Fitting a helical minibinder to ribosomal protein uL22

A surface that mixes exposed hydrocarbon with basic side chains poses a double problem: a binder must cover the greasy parts while leaving the charges access to water or a polar partner. The target here, large ribosomal subunit protein uL22 from Treponema pallidum, presented such a surface.

Target sequence: MTERVTYRAKTKFLVASPTKVRPVANVVKCKPYVRAMALLGHLPHKGARLISKVMKSAASNAIDRDKRLDEERLFVRDIQIDEGPRLKRLWCRGRGRGDVQLKRMCHITVVVEESVRTKDGSKG

Starting binder, 64 residues long: SDEEIKNSIEAIIWLINYIIEVIENYLKSGGKISLEEFLAKISKLLNVIIMILEDIKELLEEQQ

Folding the sequences together gives this model.
Amino acid sequence: MTERVTYRAKTKFLVASPTKVRPVANVVKCKPYVRAMALLGHLPHKGARLISKVMKSAASNAIDRDKRLDEERLFVRDIQIDEGPRLKRLWCRGRGRGDVQLKRMCHITVVVEESVRTKDGSKG
Amino acid sequence: SDEEIKNSIEAIIWLINYIIEVIENYLKSGGKISLEEFLAKISKLLNVIIMILEDIKELLEEQQ
Repeated sequence: MTERVTYRAKTKFLVASPTKVRPVANVVKCKPYVRAMALLGHLPHKGARLISKVMKSAASNAIDRDKRLDEERLFVRDIQIDEGPRLKRLWCRGRGRGDVQLKRMCHITVVVEESVRTKDGSKG
Repeated sequence: SDEEIKNSIEAIIWLINYIIEVIENYLKSGGKISLEEFLAKISKLLNVIIMILEDIKELLEEQQ
């Protein structure tokens, strides 16, 4: 059986807007892991820190399952940003327009696989 | 693939728009943002754009 083996990590209920996190994810998906982590390191966005943590978890999962893998042999296949529930603030003290503050949440899933590419596309 | 190239171009456009926002925030800051902090942020964002351009170049070479 020669199907592609993937490894993943998911973190739920992150306090971050999915619409603000998705552009960051789009910068780094479909790249070698080392390249993607270097790109995330240069980005100042909150989403870059969040995605970086989930990326490291996915890489750790892959290496734990196959000890022959290392970070240089991993490829980021996909990053999925799902909308989570909205965190509703308790505003019983206030009246009027200020009682509708919702904190948006997201779930981040990172999918990595063993890289079949041997070209060095990164300088890191 | 053509889709990877399209996504990379969209990422560059998004980053350029973000750089513009950083510049505008610096100009509006009234000195609250130091020149050093501003230049460091711009430099990092430009480096990301260069890295993405290198990836696009590599994808185009693979097509030929």

All structures and effects below came from comparing computed predictions, and none was measured. At the start, the binder's two helices covered target Pro23, Val24, Val27, Leu39, Leu43 and Pro44, with target Lys31, Arg35, His42 and His45 alongside. Each variant was made from the best design up to that point, called the working design.

The first mutation, N47K, replaced an asparagine on the binder's second helix that had no consistent target contact. Predicted affinity improved over the start, and the mutation was kept. The lysine found no regular partner either, so the contacts did not explain the gain.

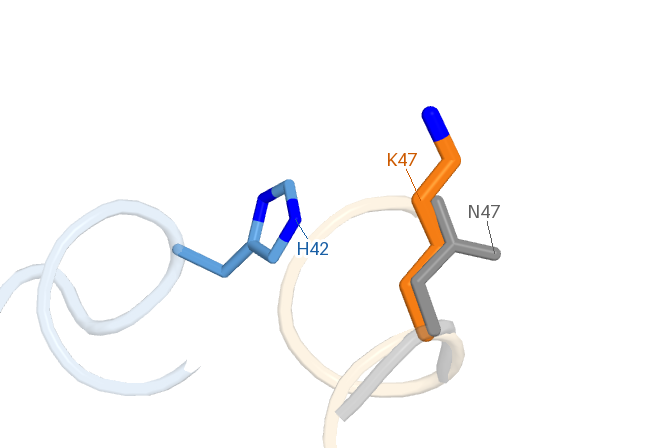
N47K beside target His42, with the old side chain gray, the new one orange and target residues blue. The close-ups each come from a single predicted structure, whose polar contacts are dashed; some don't hold up in repeat predictions, and the text doesn't count them.

N7R changed a first-helix residue that had a backbone hydrogen bond with target Asn26. The outcome was a predicted gain in binding, and this variant became the working design. Arg7 lay against target Asn26 and Lys29, while binder Ile52 eased away from target Val27. Arginine's longer chain probably covered more of the surface.

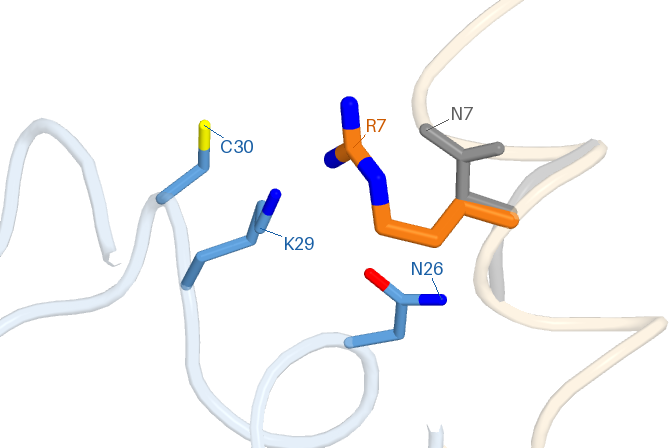
N7R with target Asn26, Lys29 and Cys30.

V22A/L45Y/I52L altered both helices. Binder Val22, on the first, had no regular contact; on the second, Leu45 rested on target Pro44 and Ile52 grazed target Val27. Under these mutations, predicted affinity moved sharply downward, and they were dropped. Tyr45 met target Pro44 and His45, and Leu52 met target Val27 and Leu39, but binder Tyr18 lost its hold on Pro44. This variant alone could not show which mutation was responsible.

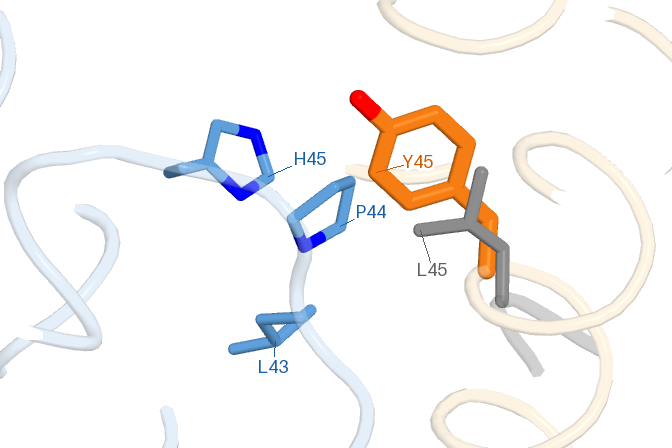
L45Y in the triple variant, with target Leu43, Pro44 and His45.

L45Y was next made alone, replacing the leucine beside target Pro44. The binder's modelled grip was greatly loosened, and leucine stayed. No reliable bound arrangement emerged. Tyrosine was thus sufficient for a large loss, perhaps because its ring crowded the target loop.

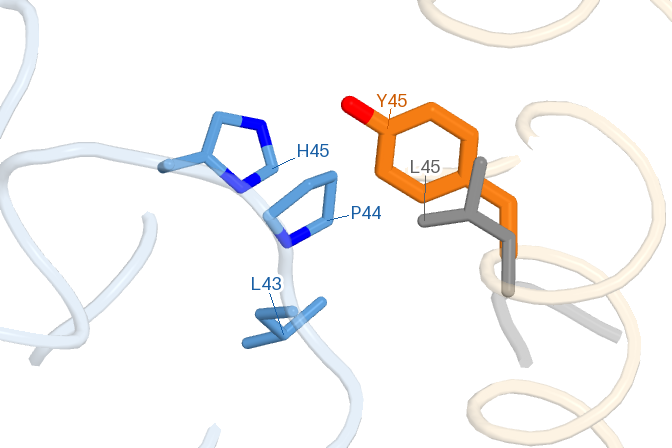
L45Y alone, with target Leu43, Pro44 and His45.

K44R exchanged a second-helix lysine lying against target His42 for another basic residue. Predicted affinity showed no real departure from the working design, which kept lysine. Arg44 preserved the contact and hydrogen-bonded to the His42 backbone, while binder Tyr18 lost target Pro44. An exposed hydrogen bond may add little because it replaces one to water.

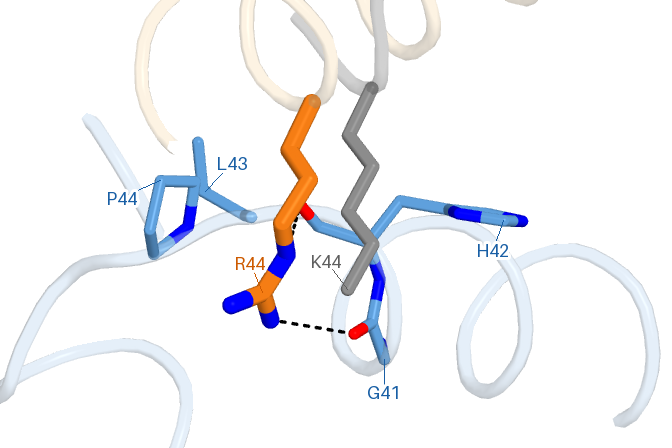
K44R with target Gly41, His42, Leu43 and Pro44.

V48N put an amide on the second helix where valine nestled among target Leu39, His42 and Leu43. The result was a large predicted loss of binding, and the variant was discarded. It could not be placed on the target with confidence. Burying a polar group against leucines probably cost hydration without supplying new partners.

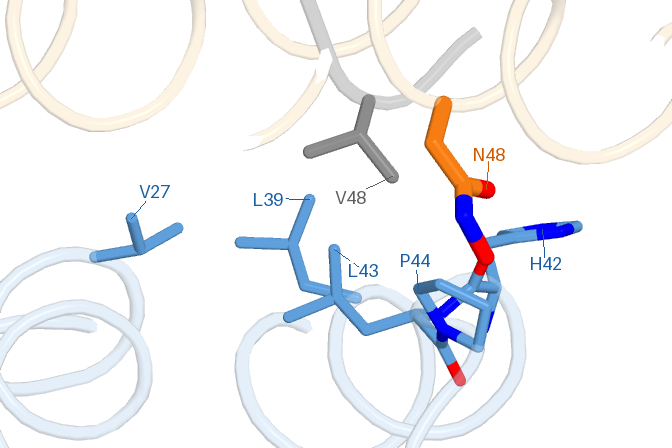
V48N with target Val27, Leu39, His42, Leu43 and Pro44.

K44R/L45Y/I52L combined mutations at binder positions touching target His42, Pro44 and, faintly, Val27. Computed affinity fell steeply, leaving the working design unchanged. Arg44 hydrogen-bonded to the backbone of target Gly41 and His42, Tyr45 to target His45, and binder Ser8 to target Lys31, while Leu52 met target Val27 and Leu39. However, binder Tyr18 and Lys41 both lost target Pro44. The added bonds apparently could not offset disturbed packing, and every variant containing Tyr45 had fared badly.

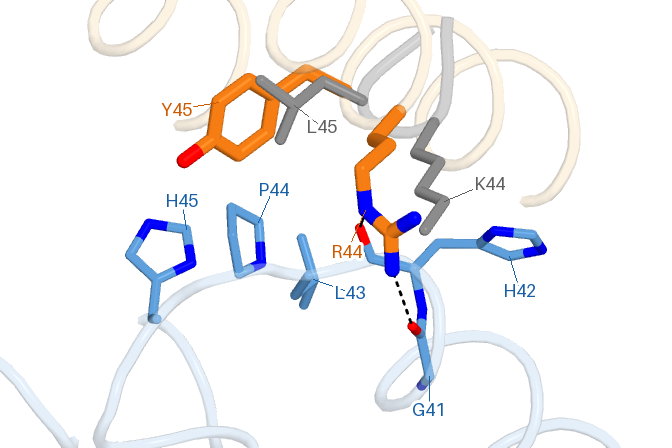
L45Y and K44R with target Gly41, His42, Leu43, Pro44 and His45.

I52W enlarged the second-helix residue that brushed target Val27. The predicted grip became much looser, so isoleucine remained. The variant had no dependable placement, suggesting that a light contact need not mean room for an indole ring.

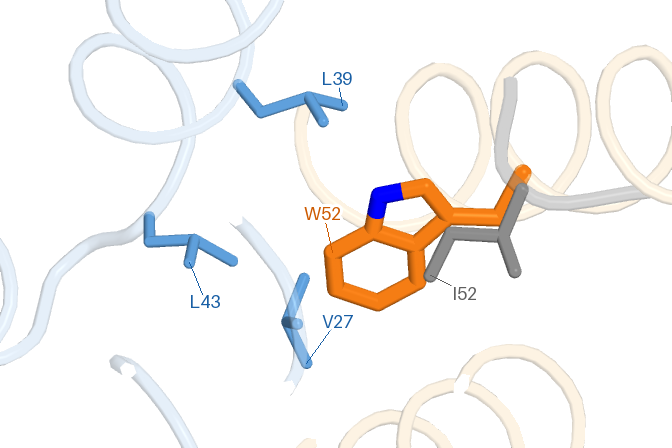
I52W with target Val27, Leu39 and Leu43.

S8N/L39I/A40D changed binder Ser8 on the first helix and binder Leu39 and Ala40 on the second, none in regular contact with the target. Predicted affinity improved over the working design, and all three were carried forward. Asn8 hydrogen-bonded to target Lys31, while Ile39 and Asp40 gained no lasting contacts. The new bond may have helped, as may extra negative charge facing a basic target, but no mutation was tested separately.

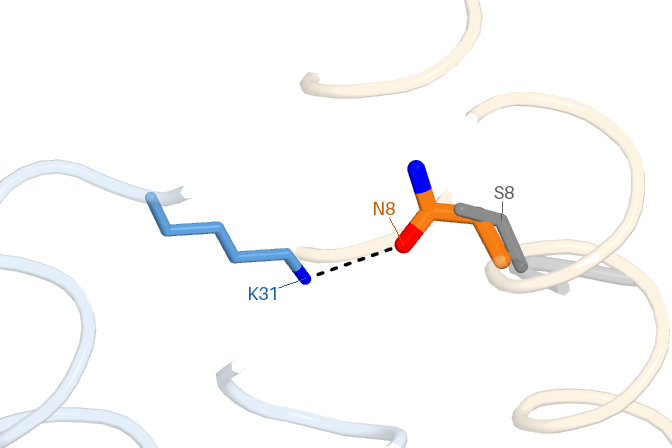
S8N with target Lys31.

K47R revisited the lysine introduced earlier, which now skimmed target His42. The outcome was no real change in predicted binding, and lysine was retained. Arg47 had no consistent partner, although binder Met51 picked up target Ala38. The choice of basic side chain seemed unimportant at this peripheral position.

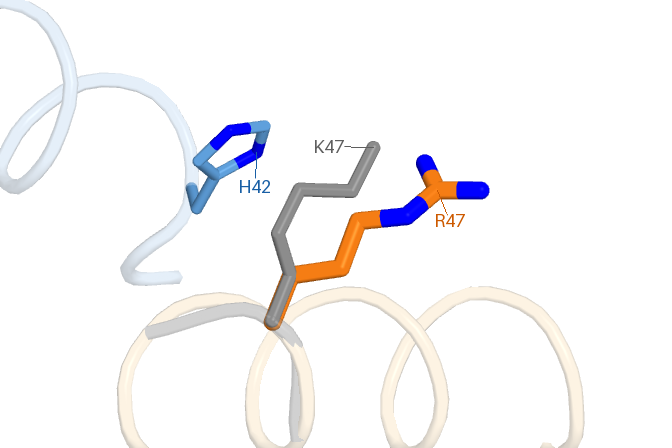
K47R with target His42.

V48I added one carbon to the valine touching target Leu39, His42 and Leu43. With it, predicted affinity moved far downward, and valine stayed. Isoleucine touched the same residues, so the contacts alone did not explain the loss. The space may have been too snug for even this small addition.

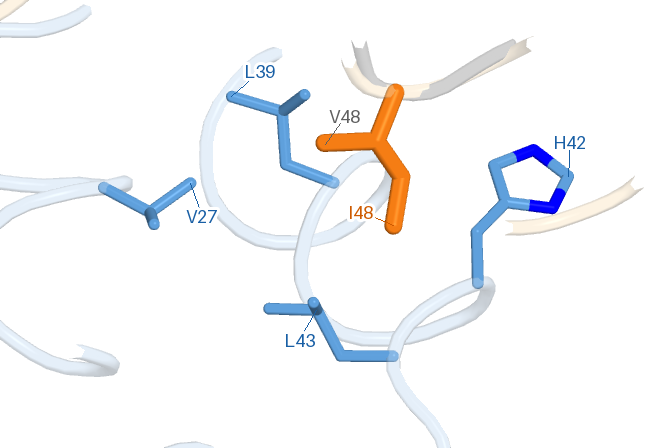
V48I with target Val27, Leu39, His42 and Leu43.

M51T shortened a second-helix methionine that lay along target Arg35 and Leu39 and had a backbone hydrogen bond with Arg35. The modelled grip was loosened, and the mutation was set aside. Thr51 still touched both residues, but the hydrogen bond disappeared, as did the salt bridge from binder Glu54 to Arg35. A short, branched side chain probably supported that arginine less well.

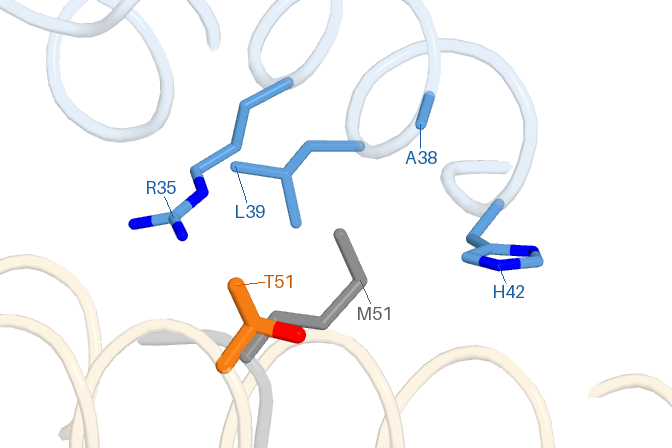
M51T with target Arg35, Ala38, Leu39 and His42.

V48Y/E54W/D55W placed aromatic rings along the second helix. Val48 had occupied its hydrophobic niche, Glu54 had paired with target Arg35, and Asp55 had formed salt bridges with target Lys31 and Arg35. Predicted affinity declined greatly from the working design, which was retained. The binder shifted: Tyr48 hydrogen-bonded to the backbone of target Val27, Trp55 met target Phe75, and Trp54 found no regular partner. Both the displacement and the missing salt bridges could have contributed.

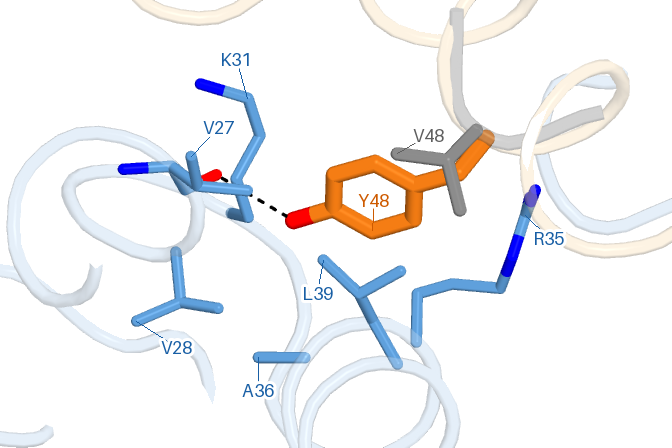
V48Y in the triple variant, with the old binder overlaid on the new pose and target Val27, Val28, Lys31, Arg35, Ala36 and Leu39 drawn.

E54K reversed the charge of the glutamate paired with target Arg35. Predicted binding was essentially unchanged, and the mutation was not adopted. Lys54 made only glancing contact with the arginine. That salt bridge appeared dispensable, perhaps because binder Asp55 also engaged Arg35.

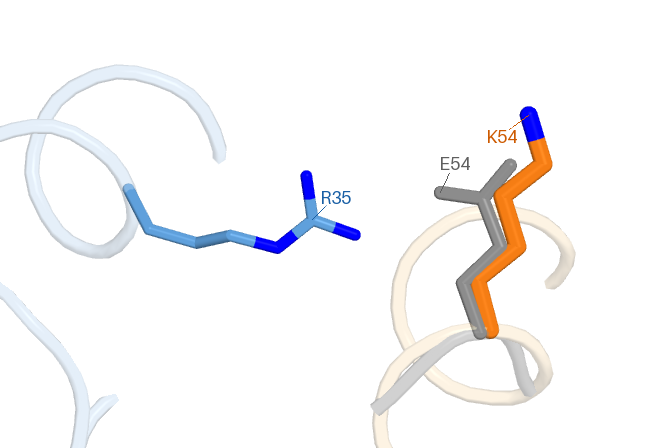
E54K with target Arg35.

V48Y alone replaced the valine against target Leu39, His42 and Leu43. Computed affinity moved downward, and the variant was dropped. The binder shifted again, with Tyr48 bonding to the backbone of target Val27 and touching target Arg35 and Leu39. Binder Trp14 and Leu15 gained contacts, but Lys41 lost target Pro44, Met51 lost its hydrogen bond and target Leu39, and Arg7 approached the like charge of target Lys29. The ring apparently fitted only by displacing the binder. The triple variant's steeper loss suggested that one or both tryptophan mutations had done further harm.

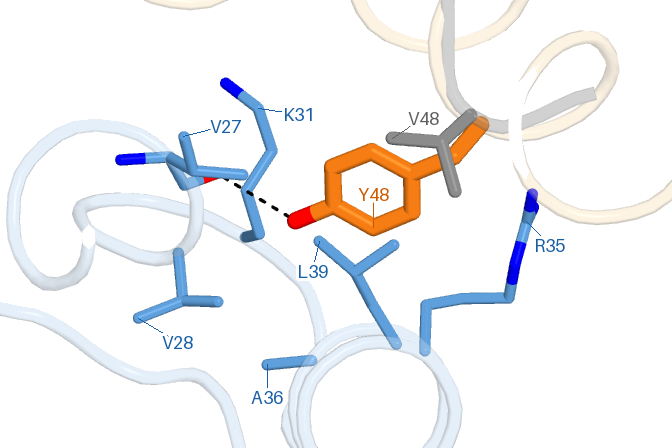
V48Y alone, with the old binder overlaid on the new pose and target Val27, Val28, Lys31, Arg35, Ala36 and Leu39 drawn.

V48L offered the same niche a longer, differently branched hydrocarbon than valine. The predicted grip was greatly loosened, and valine was kept. No trustworthy complex emerged. As with isoleucine, hydrophobicity seemed insufficient without matching size and shape.

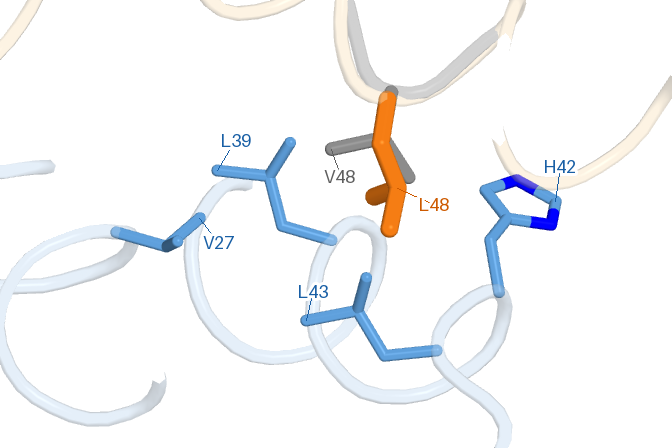
V48L overlaid on the earlier design's pose, with target Val27, Leu39, His42 and Leu43.

K44R was tried again in the updated working design, where lysine still rested on target His42. Predicted affinity stayed about level, and lysine remained. Arg44 again bonded to the His42 backbone, and binder Met51 gained target Ala38. Binder Tyr18 lost nothing this time, supporting the inference that the hydrogen bond itself was worth little.

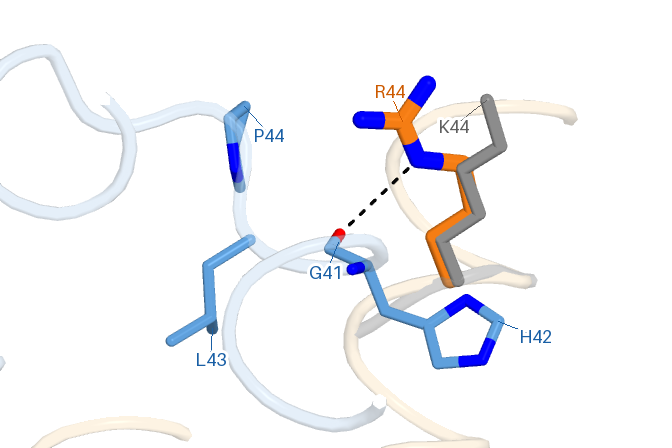
K44R with target Gly41, His42, Leu43 and Pro44.

E4D shortened a first-helix glutamate that leaned on target Cys30. The outcome was no appreciable change in predicted binding, and glutamate was retained. Asp4 only brushed Cys30, while binder Arg7 gained contact with it, possibly compensating.

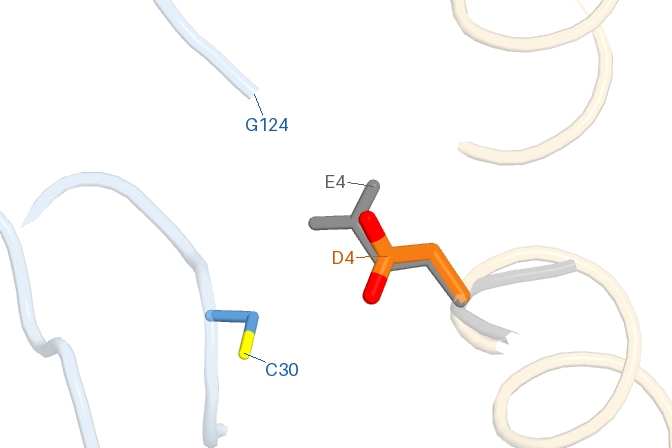
E4D with target Cys30 and Gly124.

The best design overall carried N7R/S8N/L39I/A40D/N47K. It was predicted to bind far better than the start, and its interface was modelled with confidence.

Final sequence: SDEEIKRNIEAIIWLINYIIEVIENYLKSGGKISLEEFIDKISKLLKVIIMILEDIKELLEEQQ

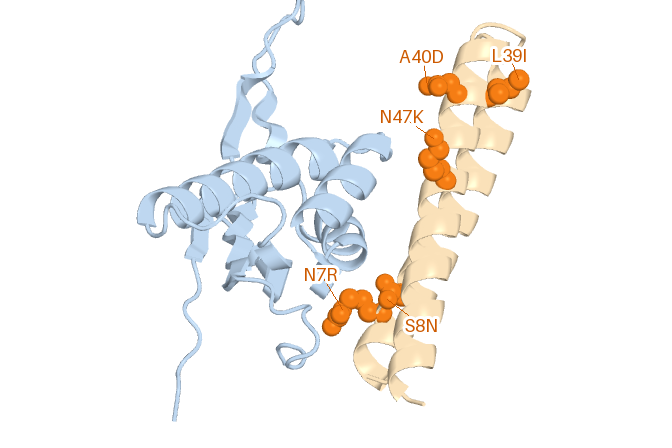
The final complex, with the target pale blue, the binder pale orange and side chains that differ from the start as orange spheres.

The predictions favored a binder that preserved its hydrophobic center and changed its margins. Position 48 needed valine against target Leu39, His42 and Leu43, since every replacement tried, polar or larger, fared worse. Leu45 was preferred to tyrosine, Ile52 to tryptophan, and the long, flexible Met51 to threonine. Binder Ala11, Trp14 and Tyr18 covered target Pro23, Val24, Val27, Pro44 and His45, although they were never varied.

Around that center, the favored design had long or polar side chains: Arg7 along target Asn26 and Lys29, a basic residue at binder position 47, Asn8 at target Lys31, and Asp55 between target Lys31 and Arg35, though the last two were never tested alone. Binder positions 4, 44 and 54 tolerated the single mutations tried. The changes to avoid, according to the predictions, were aromatic bulk at binder positions 45, 48 and 52, polarity at 48, and new hydrogen bonds bought at the cost of existing packing.